# Designing a minibinder against retinol dehydrogenase 13

The target is retinol dehydrogenase 13.

Target sequence: MRCPYWKTQDGFEMQFGVNHLGHFLLTNLLLDMLERSQPSRIINVSSLAHTRGKIRFDDLQSEQEYSPGPAYAQSKLANVLFTRELSKRLDDTDVLVTAVHPGLVKTELARHTSFAKSKIASLTLAPIAWVFFKSVRQGAQTAVHCAVADDIESGLYYSDCKAKEPAEQGKDDRAAKQLWEVSADLVDLEKTI

Starting binder: SNKLSKAELATSLSSILTIASAAFEESGGDKEYLKDLEKAIKKLKKNGGDEEAFLEVIDILFN

Here is the predicted structure of the unmutated complex.
């Protein structure tokens, strides 16, 4: 049965739980096929926002208290921790796992001459243009690099097509293992790798 | 039906996961979407990765 309260409270409370747990479940459902089709790669989309994240093991889905910024940051930190733990669990395979921060790339609409030529329009319309015409190419360069480059190291966080240190809490291997175990229990996975 | 080669399957599965990561952020936590996706993934696994099952998963991710 679906949890009906997620529709009546706010999207961010259930959004973290579904987005992280949804991705966790999907990845685990595909793992045996990914291992059988190795060499293969798993590219997890994170964000610079992970640097502000904290894993609240006592209230992962914000049932006691919800704040949209912290909930988003927690989900992106979860992506970094998931990458580390999954990579360790796949260490004996040729399945590479990376986390990617999609870079911010100006849209071609924002570079049009009339838009770029007006100082006032640039200050007022640029945020609107970002909302309506998100760059389809955002994050693509780093994600493509992680998908095809010969020098990719599994378990790492990538930004601007280079390995980059995540926040300190993104290196917490005990939290990464604990998050994996809690996530598997929450999505009713009987067995994980 | 057309079976994907091992290399095509690896690329396709990687693409599904990358796209799904971005799509979950956009969905706002729609559990019906996740349920439909889970069913399609299980069908893909059952069919051994044929092209039709793969395209069904892609259709869910973009619709």
């Amino acid at each position: 049965m679906r949890c009906p309260y997620w529709k009546t409270q706010d999207g961010f409370e259930m959004q973290f739980g579904v987005n992280h747990l949804g991705h966790f479940l999907l990845t685990n459902l595909l793992l045996d096929m990914l291992e059988r089709s190795q060499p293969s790669r798993i590219i997890n989309v994170s964000s610079l926002a992970h640097t502000r994240g904290k894993i609240r093991f006592d209230d992962l889905q914000s049932e006691q208290e919800y704040s949209p910024g912290p909930a988003y940051a927690q989900s992106k930190l979860a992506n970094v921790l998931f990458t580390r733990e999954l990579s360790k669990r796949l260490d004996d395979t040729d399945v590479l796992v990376t986390a990617v921060h999609p870079g911010l790339v100006k849209t071609e609409l924002a570079r049009h001459t009339s838009f770029a030529k007006s100082k006032i329009a640039s200050l007022t319309l640029a945020p609107i243009a970002w909302v309506f015409f998100k760059s389809v190419r955002q994050g693509a360069q780093t994600a493509v690099h992680c998908a095809v480059a010969d020098d990719i190291e599994s378990g790492l966080y990538y930004s601007d097509c280079k390995a980059k240190e995540p926040a300190e809490q993104g290196k917490d291997d005990r939290a990464a293992k604990q998050l994996w175990e809690v996530s598997a229990d929450l999505v009713d996975l009987e067995k994980t790798i | 039906s057309n079976k994907l080669s091992k290399a095509e399957l690896a690329t396709s599965l990687s693409s599904i996961l990358t796209i799904a990561s971005a799509a979950f952020e956009e969905s706002g936590g729609d559990k019906e979407y996740l349920k439909d996706l889970e069913k399609a993934i299980k069908k893909l696994k059952k069919n051994g990765g044929d092209e039709e099952a793969f395209l069904e998963v892609i259709d869910i991710l973009f619709n």

All structures and outcomes here come from building and comparing computed models, not from measurement.

## 1. Ala10 to Asn

The predicted outcome of changing binder Ala10 to Asn is a loss of engagement. Ala10, in the binder's first helix, rests against target Ser37 and Ser40. The variant cannot be placed reliably on the target, perhaps because this spot has little room for a larger side chain. The starting design remains the current lead.

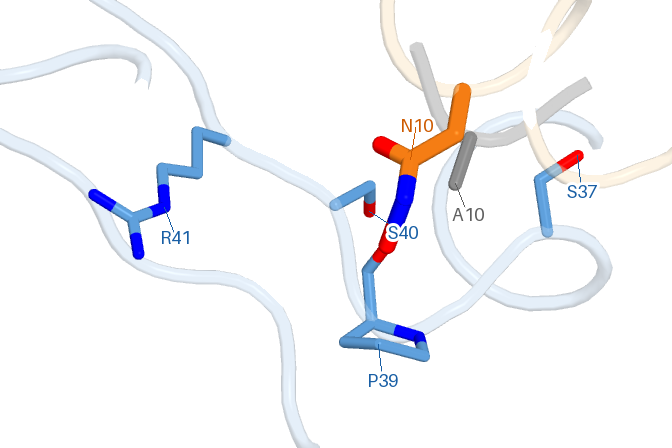
Ala10 to Asn beside target Ser37 and Ser40, with the old side chain gray, the new one orange and target residues blue. Each close-up shows one of several predicted models, with close polar atoms joined by dashes; only those that persist from model to model count as bonds in the text.

## 2. Ser14 to Asn, Leu17 to Tyr, Leu34 to Phe

With Ser14 to Asn, Leu17 to Tyr and Leu34 to Phe, engagement is predicted to fade. In the current lead, Ser14 hydrogen-bonds to the backbone of target Arg41, and Leu17 nestles among target Leu26, Thr27, Leu30 and Ile42. Binder Leu34, in the second helix, has no consistent partner. No dependable pose emerges. All three side chains grow, so crowding is plausible, but no single change can be blamed.

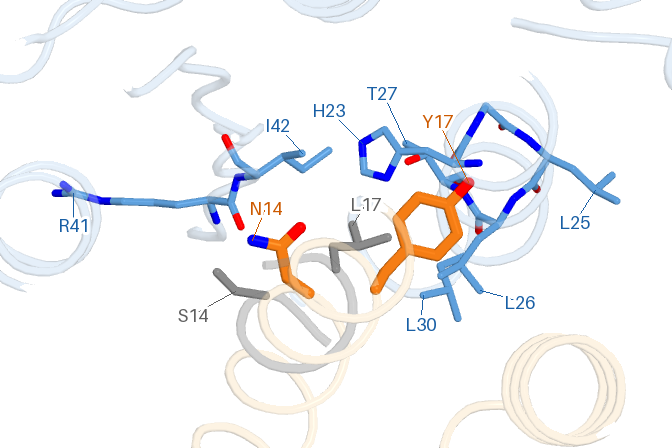
Leu17 to Tyr and Ser14 to Asn, overlaid on the earlier pose, near target Leu26, Leu30, Arg41 and Ile42.

## 3. Ser21 to Gln

If Ser21 to Gln is introduced, binding is predicted to improve. This first-helix serine touches target Val45 and hydrogen-bonds to its backbone. Glutamine keeps both interactions, adds a bond to the backbone of target Ile43, and lies against target His23 and Asn44. Its longer reach and its amide, which both donates and accepts hydrogen bonds, appear to suit this target strand. The variant becomes the current lead.

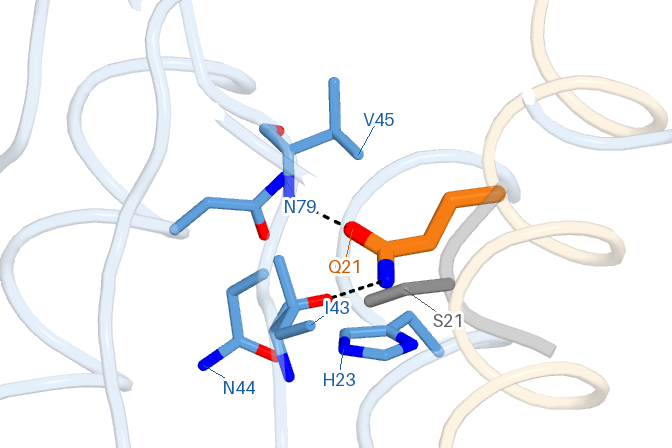
Ser21 to Gln with target His23, Ile43, Asn44 and Val45.

## 4. Ala10 to Gln

Swap in Gln for Ala10 and the design is expected to be a much weaker binder. Alanine's fit against target Ser37 and Ser40 gives way to an uncertain placement of the binder. Amides of two lengths have now fared poorly, which suggests that this position needs to stay small.

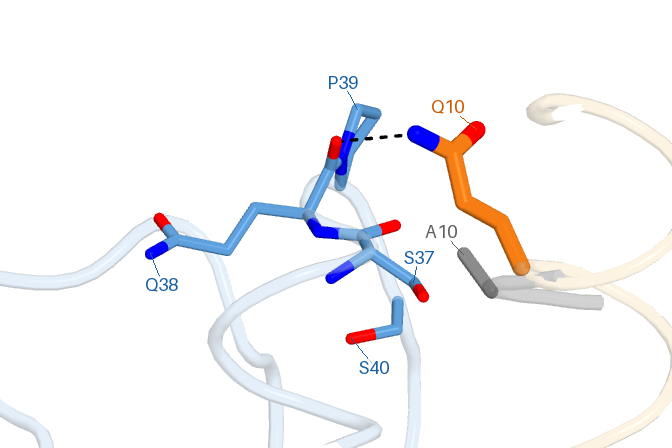
Ala10 to Gln beside target Ser37, Gln38, Pro39 and Ser40.

## 5. Lys45 to Arg

The computed outcome of Lys45 to Arg is an improvement. At this second-helix position, either residue touches target Leu29 and Met33, bonds to the backbone of that leucine and forms a salt bridge with target Asp32, so these contacts do not explain the gain. Nearby, binder Glu38 and Lys42 now meet target Leu25 and Leu29, respectively, hinting that the helix settles closer. Arg45 is carried forward.

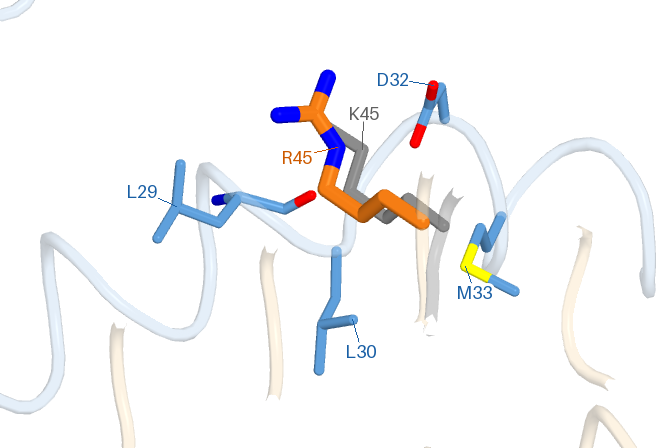
Lys45 to Arg with target Leu29, Asp32 and Met33.

## 6. Glu25 to Phe, Leu34 to Ser

With Glu25 to Phe and Leu34 to Ser, predicted engagement fades sharply. In the current lead, first-helix Glu25 hydrogen-bonds to target Tyr72 and pairs with target Lys76, while binder Leu34 now lies against target Phe12, Gly22 and Leu26. The variant has no reliable pose. Phenylalanine cannot form a salt bridge and serine offers little nonpolar surface, so either change could be responsible.

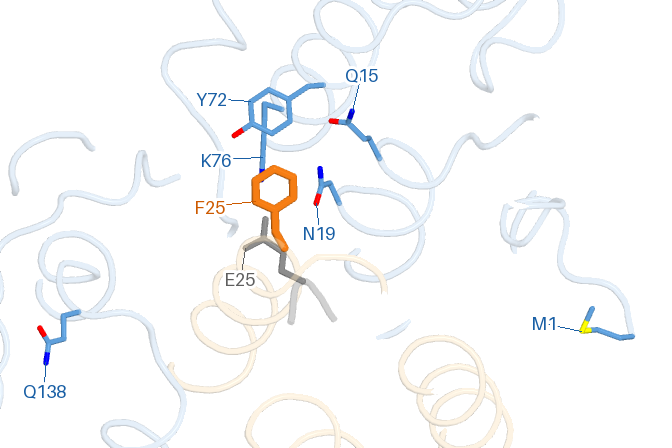
Glu25 to Phe near target Asn19, Tyr72 and Lys76.

## 7. Glu8 to Gln, Glu25 to Trp

If Glu8 to Gln and Glu25 to Trp are introduced, the predicted verdict is severe impairment. Binder position 8 has no stable contact before or after. Tryptophan gives up the bonds to target Tyr72 and Lys76 and touches only target Met1. Losing those polar interactions is the likelier cause, although neither change is tested alone.

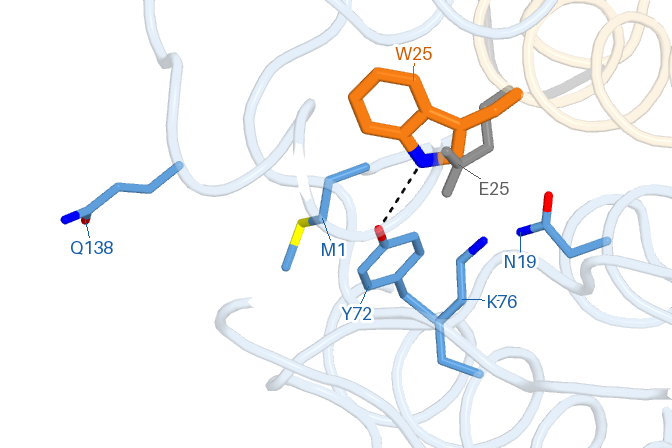
Glu25 to Trp with target Met1, Tyr72 and Lys76.

## 8. Leu44 to Glu

Swap in Glu for Leu44 and the modelled binding ends up far weaker. Leu44, in the second helix, leans on target Met33, whereas the variant finds no convincing placement. A carboxylate is costly to strip of water, and a nonpolar methionine probably offers little in return.

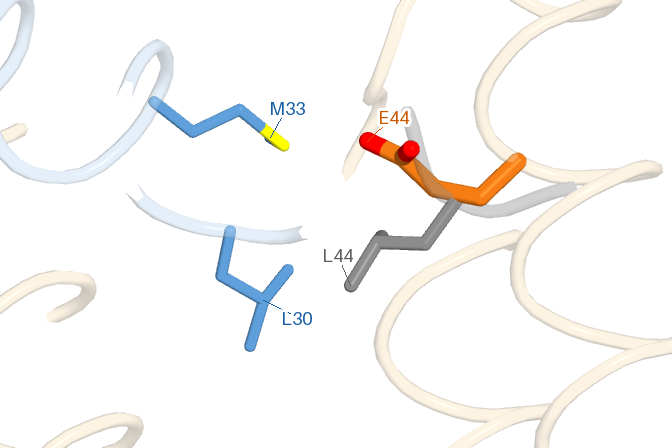
Leu44 to Glu, overlaid on the earlier pose, beside target Leu30 and Met33.

## 9. Ser12 to Ile

The predicted outcome of Ser12 to Ile is a large loss. This first-helix serine only grazes target Ile120, and isoleucine finds no lasting partner. Binder Leu55 also loses target Ile120, and binder Arg45 loses target Met33. The branched side chain may disturb how the helices sit, but its own contacts do not explain so large an effect.

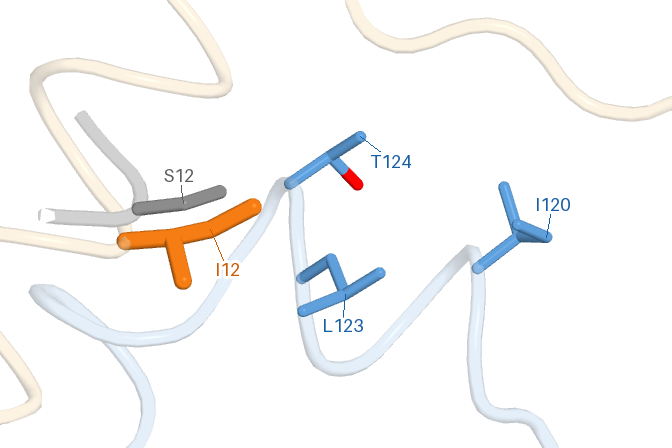
Ser12 to Ile near target Ile120, Leu123 and Thr124.

## 10. Leu17 to Gln, Leu34 to Glu

With Leu17 to Gln and Leu34 to Glu, engagement is expected to fall steeply. Gln17 gains hydrogen bonds to target His23, Thr27, Asn44 and the Ile43 backbone, but leaves target Leu26, and binder Gln21 loses its own bond to that backbone. Binder Glu34 trades leucine's nonpolar contacts for a place near the like charge of target Asp10. The added hydrogen bonds apparently cannot repay the lost packing and probable repulsion.

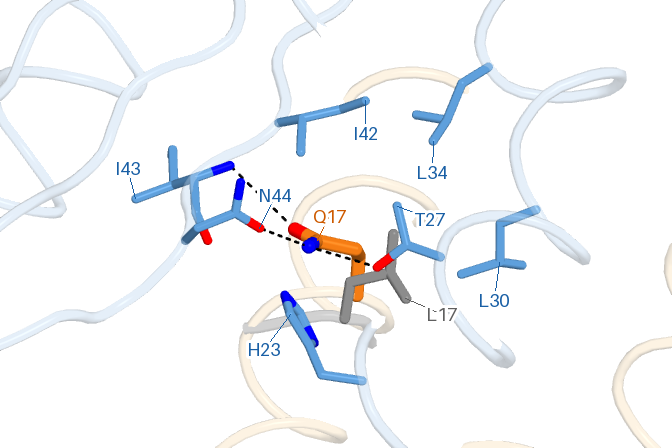
Leu17 to Gln among target His23, Thr27, Leu30, Ile43 and Asn44.

## 11. Asp30 to Glu, Ile41 to Ala, Leu44 to Ser

If Asp30 to Glu, Ile41 to Ala and Leu44 to Ser are introduced, predicted binding is greatly impaired. Asp30 sits in a binder loop without a regular partner. Ile41 covers target Leu26, Leu29 and Leu30, and binder Leu44 covers target Met33. The variant's pose is unresolved, plausibly because two shortened side chains remove much of the second helix's hydrophobic face.

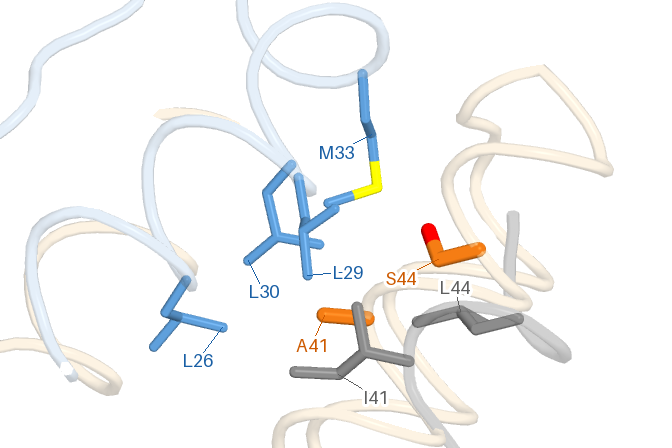
Ile41 to Ala and Leu44 to Ser facing target Leu26, Leu29, Leu30 and Met33.

## 12. Thr18 to Tyr, Ile41 to Val

Swap in Tyr for Thr18 and Val for Ile41, and the design ends up a stronger predicted binder. Thr18, in the first helix, touches target Phe132, while tyrosine reaches target Ile43, Val45 and Ala143. Val41 keeps the same three target leucines as isoleucine. The ring's broader nonpolar packing may explain the gain, but the two changes are not separated. Both enter the current lead.

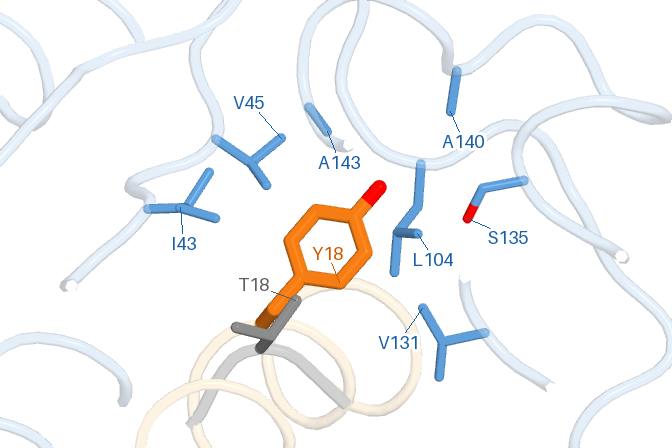
Thr18 to Tyr with target Ile43, Val45 and Ala143.

## 13. Ile19 to Gln

The modelled outcome of Ile19 to Gln is a loss of engagement. In the current lead, this first-helix isoleucine touches target Val131. Glutamine holds no contact, the binder shifts, and its third-helix Phe62 leaves target Ala110. A nonpolar side chain here may help keep the binder seated.

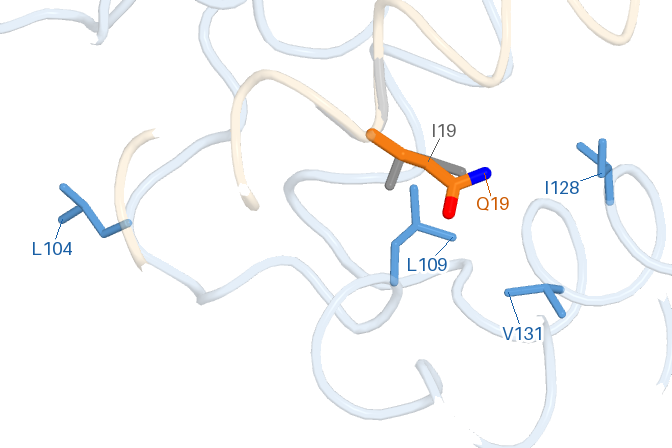
Ile19 to Gln near target Leu104, Leu109, Ile128 and Val131.

## 14. Phe24 to Leu, Lys31 to Pro, Lys35 to Arg

With Phe24 to Leu, Lys31 to Pro and Lys35 to Arg, engagement is predicted to intensify. First-helix Phe24 presses against target Val18, Gly22, His23 and Leu26, a surface that leucine only brushes. In the second helix, Pro31 meets target Trp6 where lysine had no steady partner, and position 35 stays unengaged.

Elsewhere, binder Tyr18 reaches target Gly103, while binder Glu25 and Glu26 gain hydrogen bonds to target Asn19 and the target Glu108 backbone, respectively. The smaller leucine may let its neighbors settle, and proline rings often pack well against tryptophan, but the credit cannot be divided. All three changes are kept.

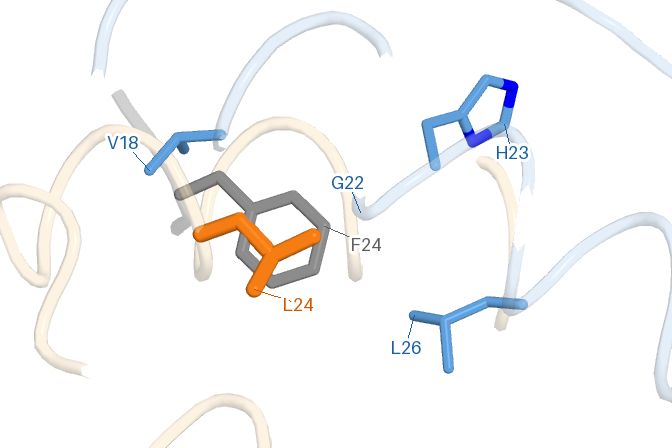
Phe24 to Leu beside target Val18, Gly22, His23 and Leu26.

## 15. Leu24 to Asp

If Leu24 to Asp is introduced, the computed verdict for binding is a large impairment. Leucine's light contact with target Val18, Gly22 and Leu26 gives way to a charged side chain against the valine. Binder Pro31 and Leu34 both lose target Trp6, and binder Glu25 switches its hydrogen bond from target Asn19 to Tyr72. Since phenylalanine and leucine are both accommodated, the position seems to need nonpolar character. Leu24 stays.

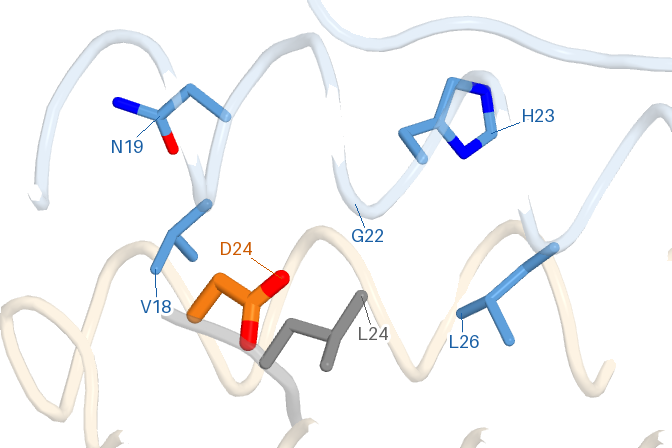
Leu24 to Asp beside target Val18, Asn19, Gly22 and Leu26.

## The resulting design and what the target wants

The best design is variant 14, predicted to bind far better than the start. It carries Thr18 to Tyr, Ser21 to Gln, Phe24 to Leu, Lys31 to Pro, Lys35 to Arg, Ile41 to Val and Lys45 to Arg.

Final binder: SNKLSKAELATSLSSILYIAQAALEESGGDPEYLRDLEKAVKKLRKNGGDEEAFLEVIDILFN

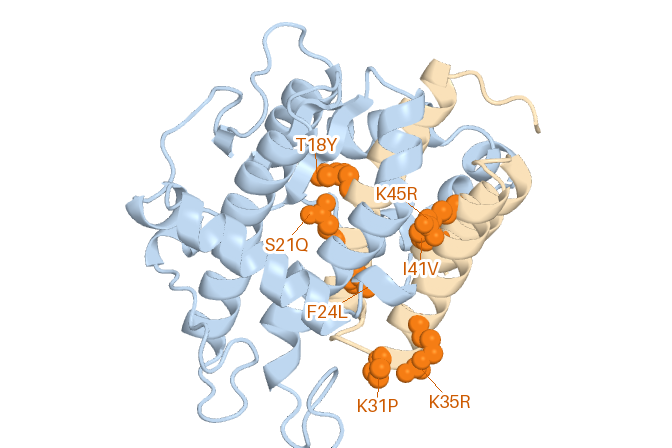
The final complex, with the target pale blue, the binder pale orange and side chains that differ from the start as orange spheres.

The predictions favor a hydrophobic binder face, built from Leu13, Leu17, Leu37 and Val41, against the target helix bearing Leu26, Leu29, Leu30 and Met33. They also favor keeping binder positions 19, 24 and 44 nonpolar. In the best design, binder Tyr18 lays its ring against target Ile43 and Val45, and binder Pro31 and Leu34 meet target Trp6, although these three positions are only tested alongside others. The binder's unaltered third helix adds nonpolar contacts through Leu55, Ile58 and Phe62.

Polar binder residues are favored where they have a partner: Gln21 at the backbone of target Ile43 and Val45, Arg45 at the backbone of target Leu29, and probably Glu25 opposite target Lys76. The predictions argue against larger side chains at binder positions 10 and 12 and acidic ones at 24 and 44. With less certainty, since the changes come in groups, they also discourage aromatics at 25, replacing the leucines at 17 and 34, and trimming position 41 to alanine.